# Side-chain swaps in a minibinder against a YjjG family nucleotidase

The target is a noncanonical pyrimidine nucleotidase of the YjjG family, from Chloroflexota: MGHPGDWRATGRNPKGGLSALKYTWLLFDADDTLLDFPKAEADALRWALEQSGLPFRPEFFDLYARYNQQVWGEFERGEVTSQELRIKRFRLFFDELGIPADPQAVSPLYLRNLALGADLLPGALDVIEKLKGRCHLALITNGLADVQRPRLARSPLRDSFEKIFISEELGVAKPSPAYFEIVFREIGQPPKSSVLIIGDSLTSDIKGGLDYGIDTCWYNPKRKATDLPVTYQVSHLQELPPLLGC

The starting design is a 69-residue minibinder: MKSILEKFLDGEMSSEEFLDKLKEKVGEDDPLFSEMSHYIYEKGADVSTFKYWYENGDPFLQAIFEKLK

Computed backbone of the complex, before any changes:
Amino acid sequence: MGHPGDWRATGRNPKGGLSALKYTWLLFDADDTLLDFPKAEADALRWALEQSGLPFRPEFFDLYARYNQQVWGEFERGEVTSQELRIKRFRLFFDELGIPADPQAVSPLYLRNLALGADLLPGALDVIEKLKGRCHLALITNGLADVQRPRLARSPLRDSFEKIFISEELGVAKPSPAYFEIVFREIGQPPKSSVLIIGDSLTSDIKGGLDYGIDTCWYNPKRKATDLPVTYQVSHLQELPPLLGC
Amino acid sequence: MKSILEKFLDGEMSSEEFLDKLKEKVGEDDPLFSEMSHYIYEKGADVSTFKYWYENGDPFLQAIFEKLK
């Protein structure tokens, strides 16, 4: 029977599993890991073009998405600032189409609508709910603050993360070690062996985690190949709780 | 003295009352009204989103502030 007093005597007083888990901190990427970025991107582009009196055609989604991805890649490599990124993707897009639209006028329309696209990817809510209270959770994103903060705030995940790290606010980006130095300082300098990064991007999340010396979980729903030495690879977010002992 | 926008952002005014006051000032066809109406009614945005944009100097929210000053 043994109780209150024998908790002290046993020295084995489990606390909801938190103290028994390998990882005390999980660092989650936002876009294309927890949040449905392609849906938010498409909705925002449609609105911005319509409000600007510009034609809208289905092929515009794929074209814009390619330039957006290209310029985000440039940002990750330190080749453009976040302020330049806001304009350059539209400049490239309009130049390709021969449309004499002003990126400075269109980008704010796009960004305000993007900030309202808070739909989650399949399994994201269920998984975060299962991990909450078991591990400390942080959100880590190479994103724009005036987009990511409202998106999170209006999502079901708004209260799920103890810390939120946005590259634009920090002045550094994944995969730079400087980004992770700030993150680790702010979460109390836990042992690196007790921290797991979860993300979809090989060039930012996985490379950043590997270079900084923490375990990595590659969210890979499309089952792409890699030569990078990831610690874990999952195709469905629902694989995470049993993988982590939750 | 708080502006109309600030009352709305502090939760002292409903979205409906706020949009009525904005429409009265700038007119139904003004982009400030149509765009704000879209965010509230079509996108379901709440005051916390607009407060964040305003506090960070968003030109759209600043323009609304100036009109409702």

The site is mostly helical. Binder helix 3 lies against the target's W47, R112, N113 and L116, helix 4 reaches over to R149 and P150, and the loop between them meets R154. Binder residues E35, Y39, W53, D58 and F60 all gather around the target's R112. Every structure and binding outcome here comes from a prediction model, and none is measured in an assay. Each mutant is built on the best design so far and compared with it.

## T49->N, W53->F and F60->E

In the binder, T49 rests on the target's P150 and F60 on its R112. W53 lies against target R112, A115 and L116 and hydrogen bonds to the backbone of D146. Computed binding goes down sharply, and the mutant has no reliable placement. Lost nonpolar surface is a plausible cause, though the swaps cannot be judged separately.

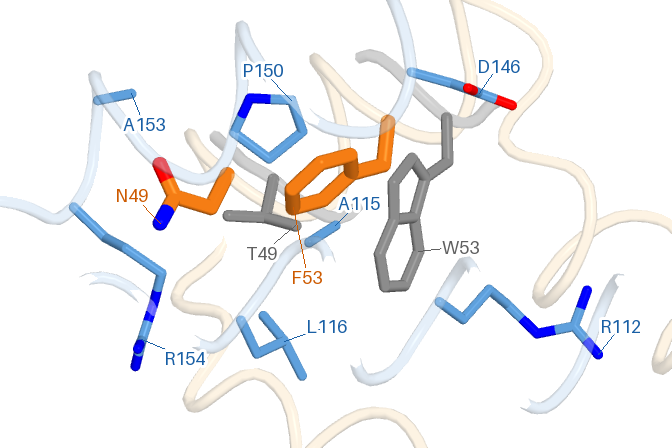
W53->F and T49->N near target R112, L116, D146 and P150, overlaid on the earlier pose, with old side chains gray, new ones orange and target residues blue. Here and below, any dashes link polar atoms that lie close in one sampled model; some don't hold up in repeat predictions, and the text doesn't count them.

## E35->R

E35, in binder helix 3, forms a salt bridge with the target's R112. This swap alone sends computed binding far down and leaves the complex uncertain. Reversing the charge probably replaces attraction to R112 with repulsion.

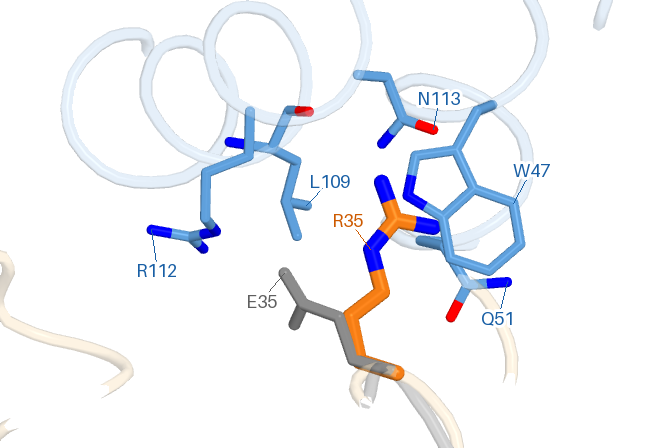
E35->R near target W47, L109 and R112, overlaid on the earlier pose.

## E35->Q and D58->E

Both E35 and the binder's loop residue D58 form salt bridges with target R112. Computed binding goes down steeply, with no dependable pose. Glutamine keeps the shape of E35 without its charge, which again suggests that the acid matters, although the longer side chain at 58 may contribute.

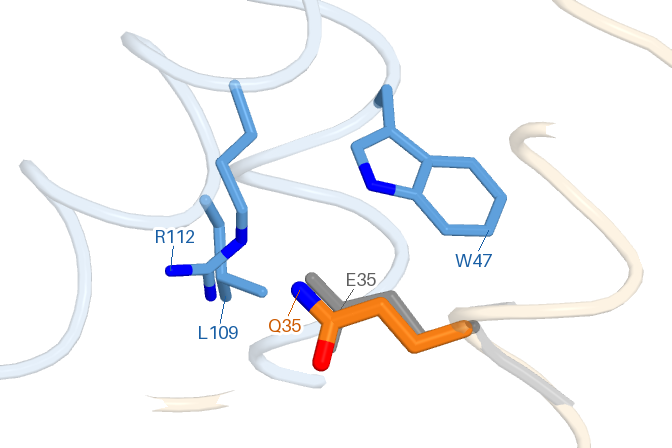
E35->Q near target W47, L109 and R112, overlaid on the earlier pose.

## W53->V

From binder helix 4, W53 covers target R112, A115 and L116 and hydrogen bonds to the D146 backbone. With valine in its place, computed binding goes down heavily and the model cannot place the binder confidently. A small branched side chain presumably cannot fill this space, and it has no ring NH to donate a hydrogen bond.

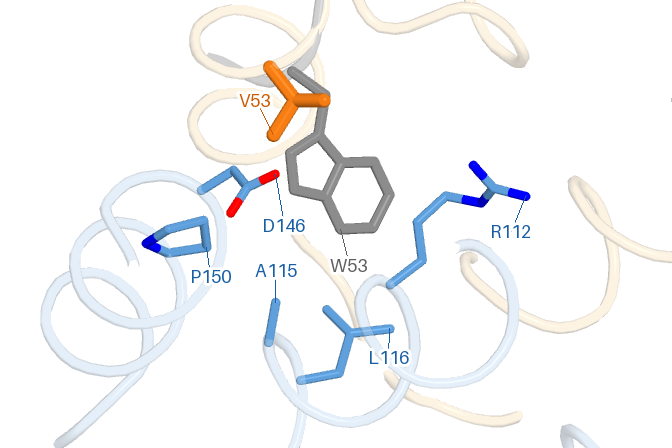
W53->V near target R112, A115, L116 and D146, overlaid on the earlier pose.

## S34->K and Y39->M

Both positions lie in binder helix 3. S34 has no consistent target contact, while Y39 sits against target R112 and L116 and hydrogen bonds to R112. Computed binding goes up by a wide margin, making this the best design so far.

M39 keeps the packing without the hydrogen bond, and K34 just grazes target W47 and Q51. Binder E35 now also touches W47, and W53 trades L116 for P150, while Y52 loses its contacts with target A145. Flexible methionine may let the helices settle more comfortably, but neither swap is tested alone.

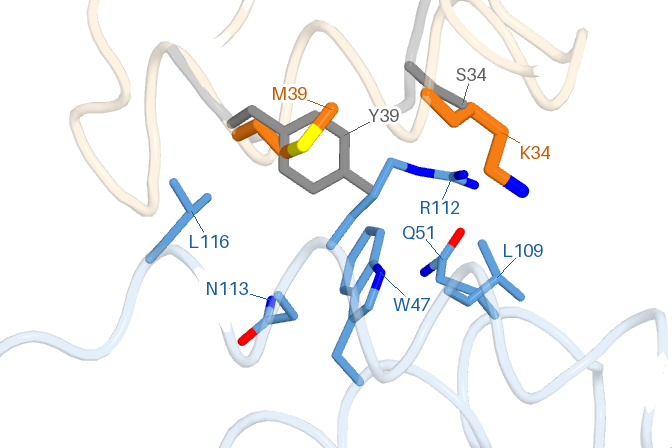
Y39->M and S34->K with target W47, Q51, R112 and L116.

## K43->H, A45->W and F60->D

Binder K43 and A45 both touch the target's L116, the K43 backbone hydrogen bonds to R154, and F60 leans on R112. The result is a large drop in computed binding and no trustworthy pose. Tryptophan may crowd the loop, while aspartate removes a ring from beside R112; any of the swaps could be responsible.

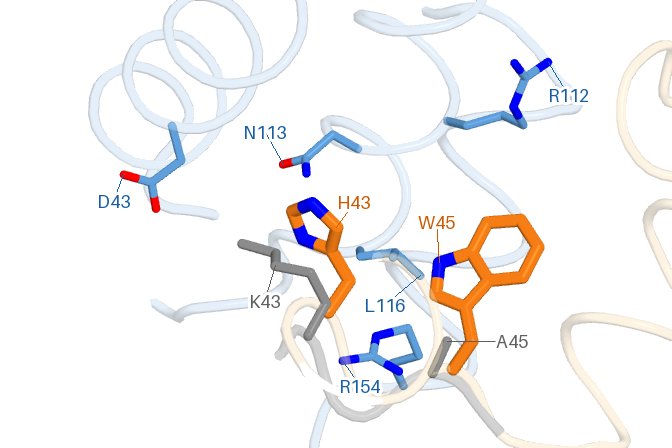
K43->H and A45->W near target N113, L116 and R154, overlaid on the earlier pose.

## K43->R, A45->E and Y52->F

Here the binder's two contacts with target L116, K43 and A45, change together with Y52, which lies on target R149 and P150. Computed binding goes far down, and the binder's position becomes unclear. Arginine retains the length and charge of lysine, so an acid beside nonpolar L116 or the missing tyrosine hydroxyl seems the likelier cause.

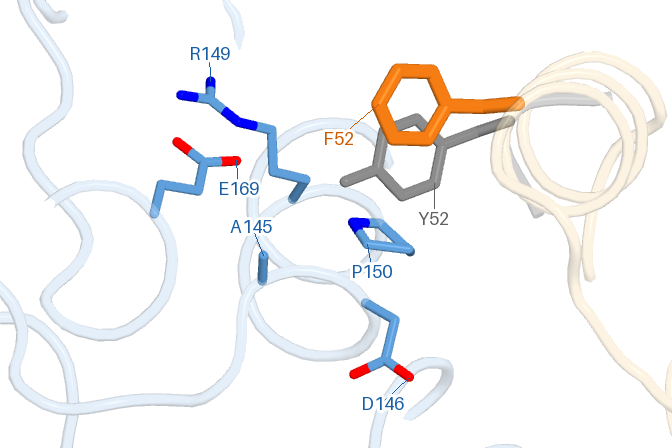
Y52->F near target A145, D146, R149 and P150, overlaid on the earlier pose.

## H38->Y, D46->V and D58->E

Binder H38 rests on target W47 and hydrogen bonds to N113. In this design, binder D46 only brushes target R154, and D58 only brushes R112. Again computed binding goes down sharply, without a credible pose. Tyrosine may be too long for position 38, and valine removes an acid near R154, but their shares are unknown.

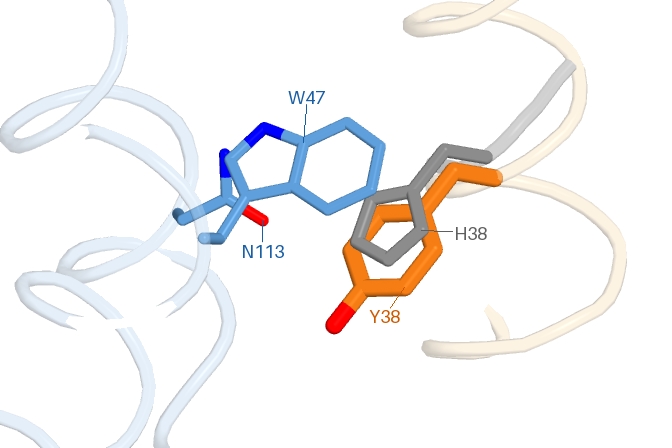
H38->Y with target W47 and N113.

## E35->K and A45->S

The binder's E35 touches target W47 and R112 and forms a salt bridge with the latter; A45 touches L116. A steep fall in computed binding follows, and no reliable complex emerges. As with arginine at 35, a positive charge facing R112 is the likely problem, though the more polar serine may add to it.

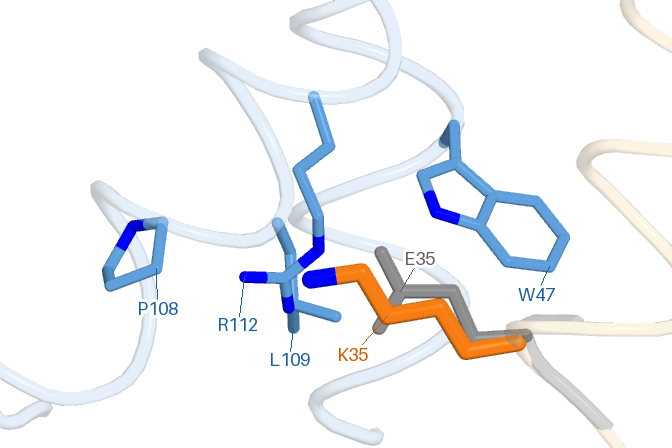
E35->K near target W47, L109 and R112, overlaid on the earlier pose.

## K43->Q and Y52->R

Binder K43 lies along target L116 with its backbone bonded to R154, and Y52 covers R149 and P150. Computed binding goes down greatly, leaving the pose unresolved. Arginine at 52 would put like charge beside the target's R149, and glutamine shortens position 43; either could hurt.

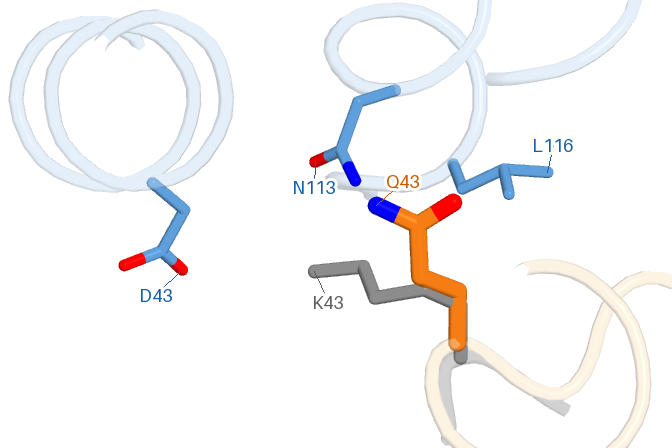
K43->Q near target D43, N113 and L116, overlaid on the earlier pose.

## D46->E

D46, in the loop between binder helices 3 and 4, makes only glancing contact with target R154. Computed binding goes up, and the mutant becomes the best design so far. E46 forms a salt bridge with R154. The charge is unchanged, so the extra methylene probably supplies the reach that aspartate lacks.

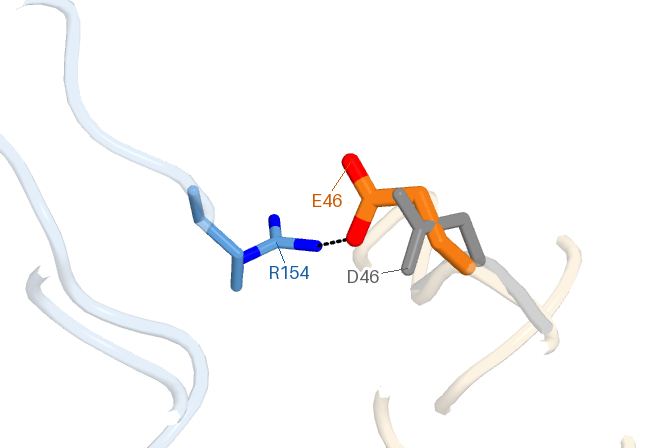
D46->E with target R154.

## E35->Y, K43->R and F60->W

Binder E35 touches target W47 and pairs with R112, K43 contacts L116 and R154, and F60 lies against R112. This combination takes computed binding far down, with no convincing placement. Loss of the acid fits every other swap at 35, although a larger ring at 60 could also crowd R112.

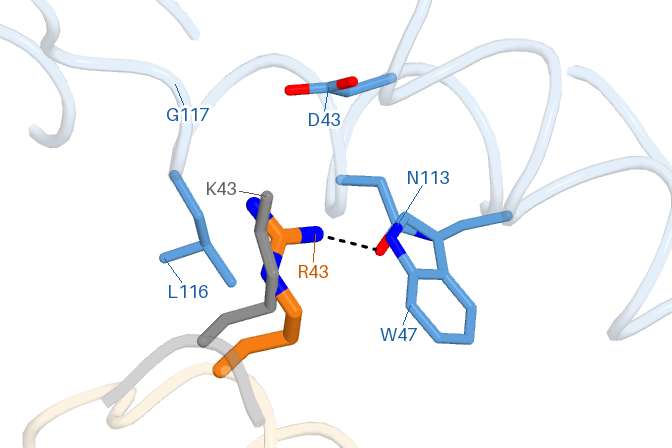
K43->R with target D43, W47, N113 and L116.

## K43->A

At the end of binder helix 3, K43 lies on target L116 and hydrogen bonds through its backbone to R154. Computed binding goes down by a large amount. A43 loses these contacts and touches target W47 instead. Binder H38 picks up target Q51, but E35 leaves W47 and T49 leaves P150. The long side chain seems to help seat the binder, since removing it also disturbs contacts elsewhere.

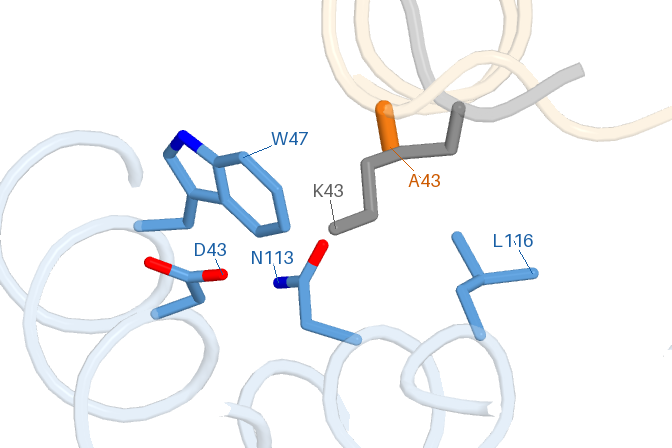
K43->A with target D43, W47, N113 and L116.

## K43->A and T49->V

The same swap of K43, which contacts target L116 and R154, is paired with one at binder T49, which rests on P150. Once more, computed binding goes far down. A43 touches target W47, V49 meets L116 and R154, and binder E35 comes off W47. Valine's new packing apparently cannot make up for the missing long side chain.

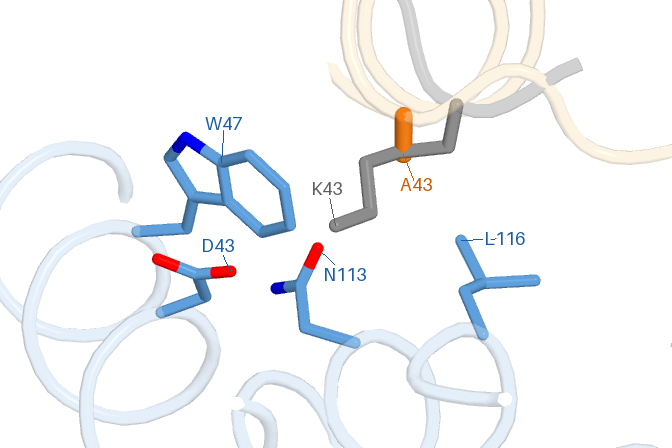
K43->A, from the double mutant, with target D43, W47, N113 and L116.

## M39->L and F65->A

Binder M39 lies against target R112 and L116, whereas F65, in helix 5, has no lasting target contact. Computed binding goes down, though less than in the preceding mutant. L39 keeps R112 but loses L116, binder E35 loses target W47, and A65 stays clear of the target. The cost may come from reduced packing or from removing a ring that could support the binder's own fold.

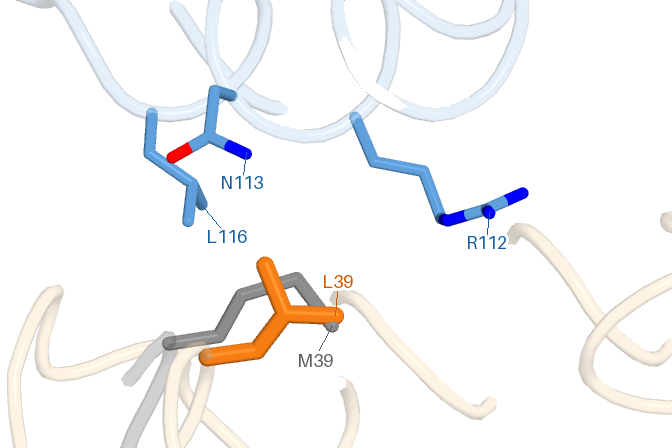
M39->L with target R112, N113 and L116.

## H38->F, K43->R and T49->V

Binder H38 touches target W47 and hydrogen bonds to N113, K43 contacts L116 and R154, and T49 sits on P150. Together these swaps make computed binding go up, giving a new best design so far.

F38 keeps target W47 but gives up the bond to N113. R43 retains lysine's contacts, adds W47, and hydrogen bonds to both the side chain and backbone of N113. V49 lies against target P150 and R154, and binder E46 now packs on R154 too, while E35 leaves W47. Arginine's extra bonds are a plausible source of the gain, though no swap is isolated. The earlier losses with K43->R probably reflect its accompanying swaps.

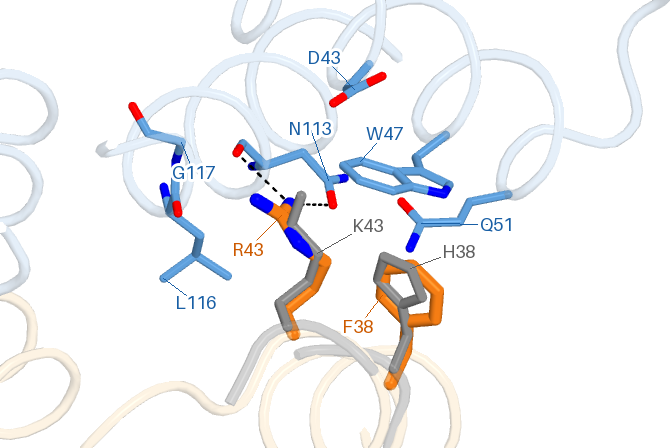
K43->R and H38->F with target W47, Q51, N113 and L116.

## I4->T, F38->H and M39->L

I4, in binder helix 1, makes no regular target contact. F38 rests on target W47, and M39 on R112 and L116. Computed binding goes up, and this mutant takes over as the best design so far.

The restored H38 touches target W47 and Q51 and regains its hydrogen bond to N113, and binder E42 now meets W47. L39 contacts only R112, and T4 stays away from the target. Histidine's bond may explain the gain, but the swaps are not separated. Leucine at 39 has now appeared in both a loss and a gain, so its own effect remains unclear.

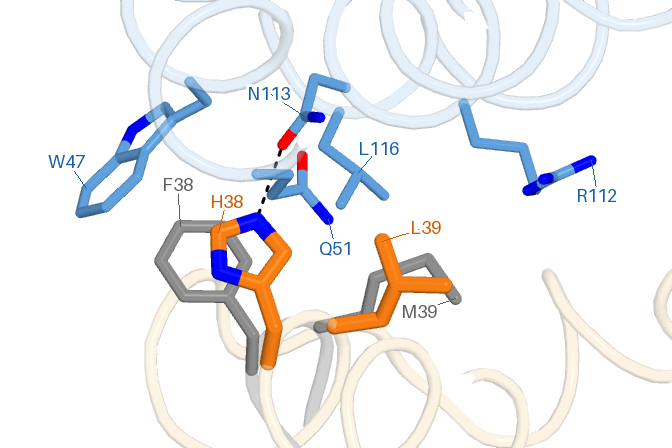
F38->H and M39->L with target W47, Q51, R112, N113 and L116.

## E42->R and E46->A

Binder E42 touches target W47, and E46 lies along target R154 and forms a salt bridge with it. Computed binding goes down sharply, so neither swap is kept. R42 still touches W47, but A46 scarcely reaches R154. The lost salt bridge is the likelier cause, in keeping with the gain from D46->E, although the charge reversal at 42 may also matter.

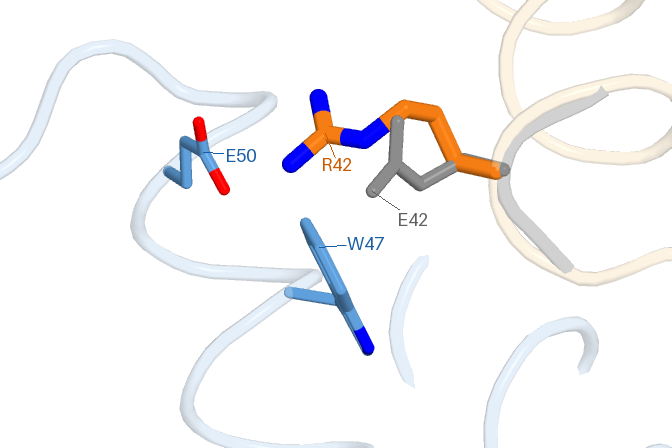
E42->R with target W47 and E50.

## The final design and what the target favors

The best design overall comes from the I4->T, F38->H and M39->L mutant: MKSTLEKFLDGEMSSEEFLDKLKEKVGEDDPLFKEMSHLIYERGAEVSVFKYWYENGDPFLQAIFEKLK

Relative to the start, it carries I4->T, S34->K, Y39->L, K43->R, D46->E and T49->V. Its computed binding is far higher, and its interface is predicted with confidence.

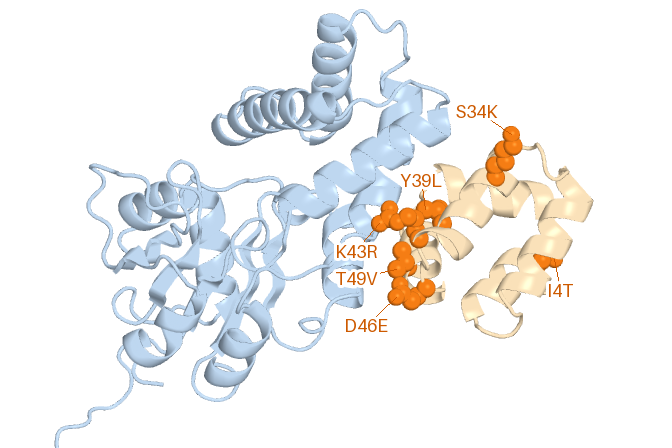
The whole final complex, with the target pale blue, the binder pale orange and side chains that differ from the start as orange spheres.

The predictions favor acids that reach the target's arginines: glutamate at binder position 35 for R112 and glutamate at 46 for R154. They also favor tryptophan at 53, which covers target R112, A115 and P150 and bonds to the D146 backbone. Position 43 appears to need a long, basic side chain along target L116, with arginine also reaching W47 and N113.

Evidence for the other positions comes only from combined swaps. It supports histidine at binder position 38 for target W47 and N113, methionine or leucine at 39 against R112, and valine at 49 against P150 and R154. Binder A45, Y52, D58 and F60 are best retained, since every mutant that changes them is predicted to bind much less well.

Above all, the predictions argue against a positive or neutral residue at 35, a small side chain at 43 or 53, and, less directly, removing the acid at 46.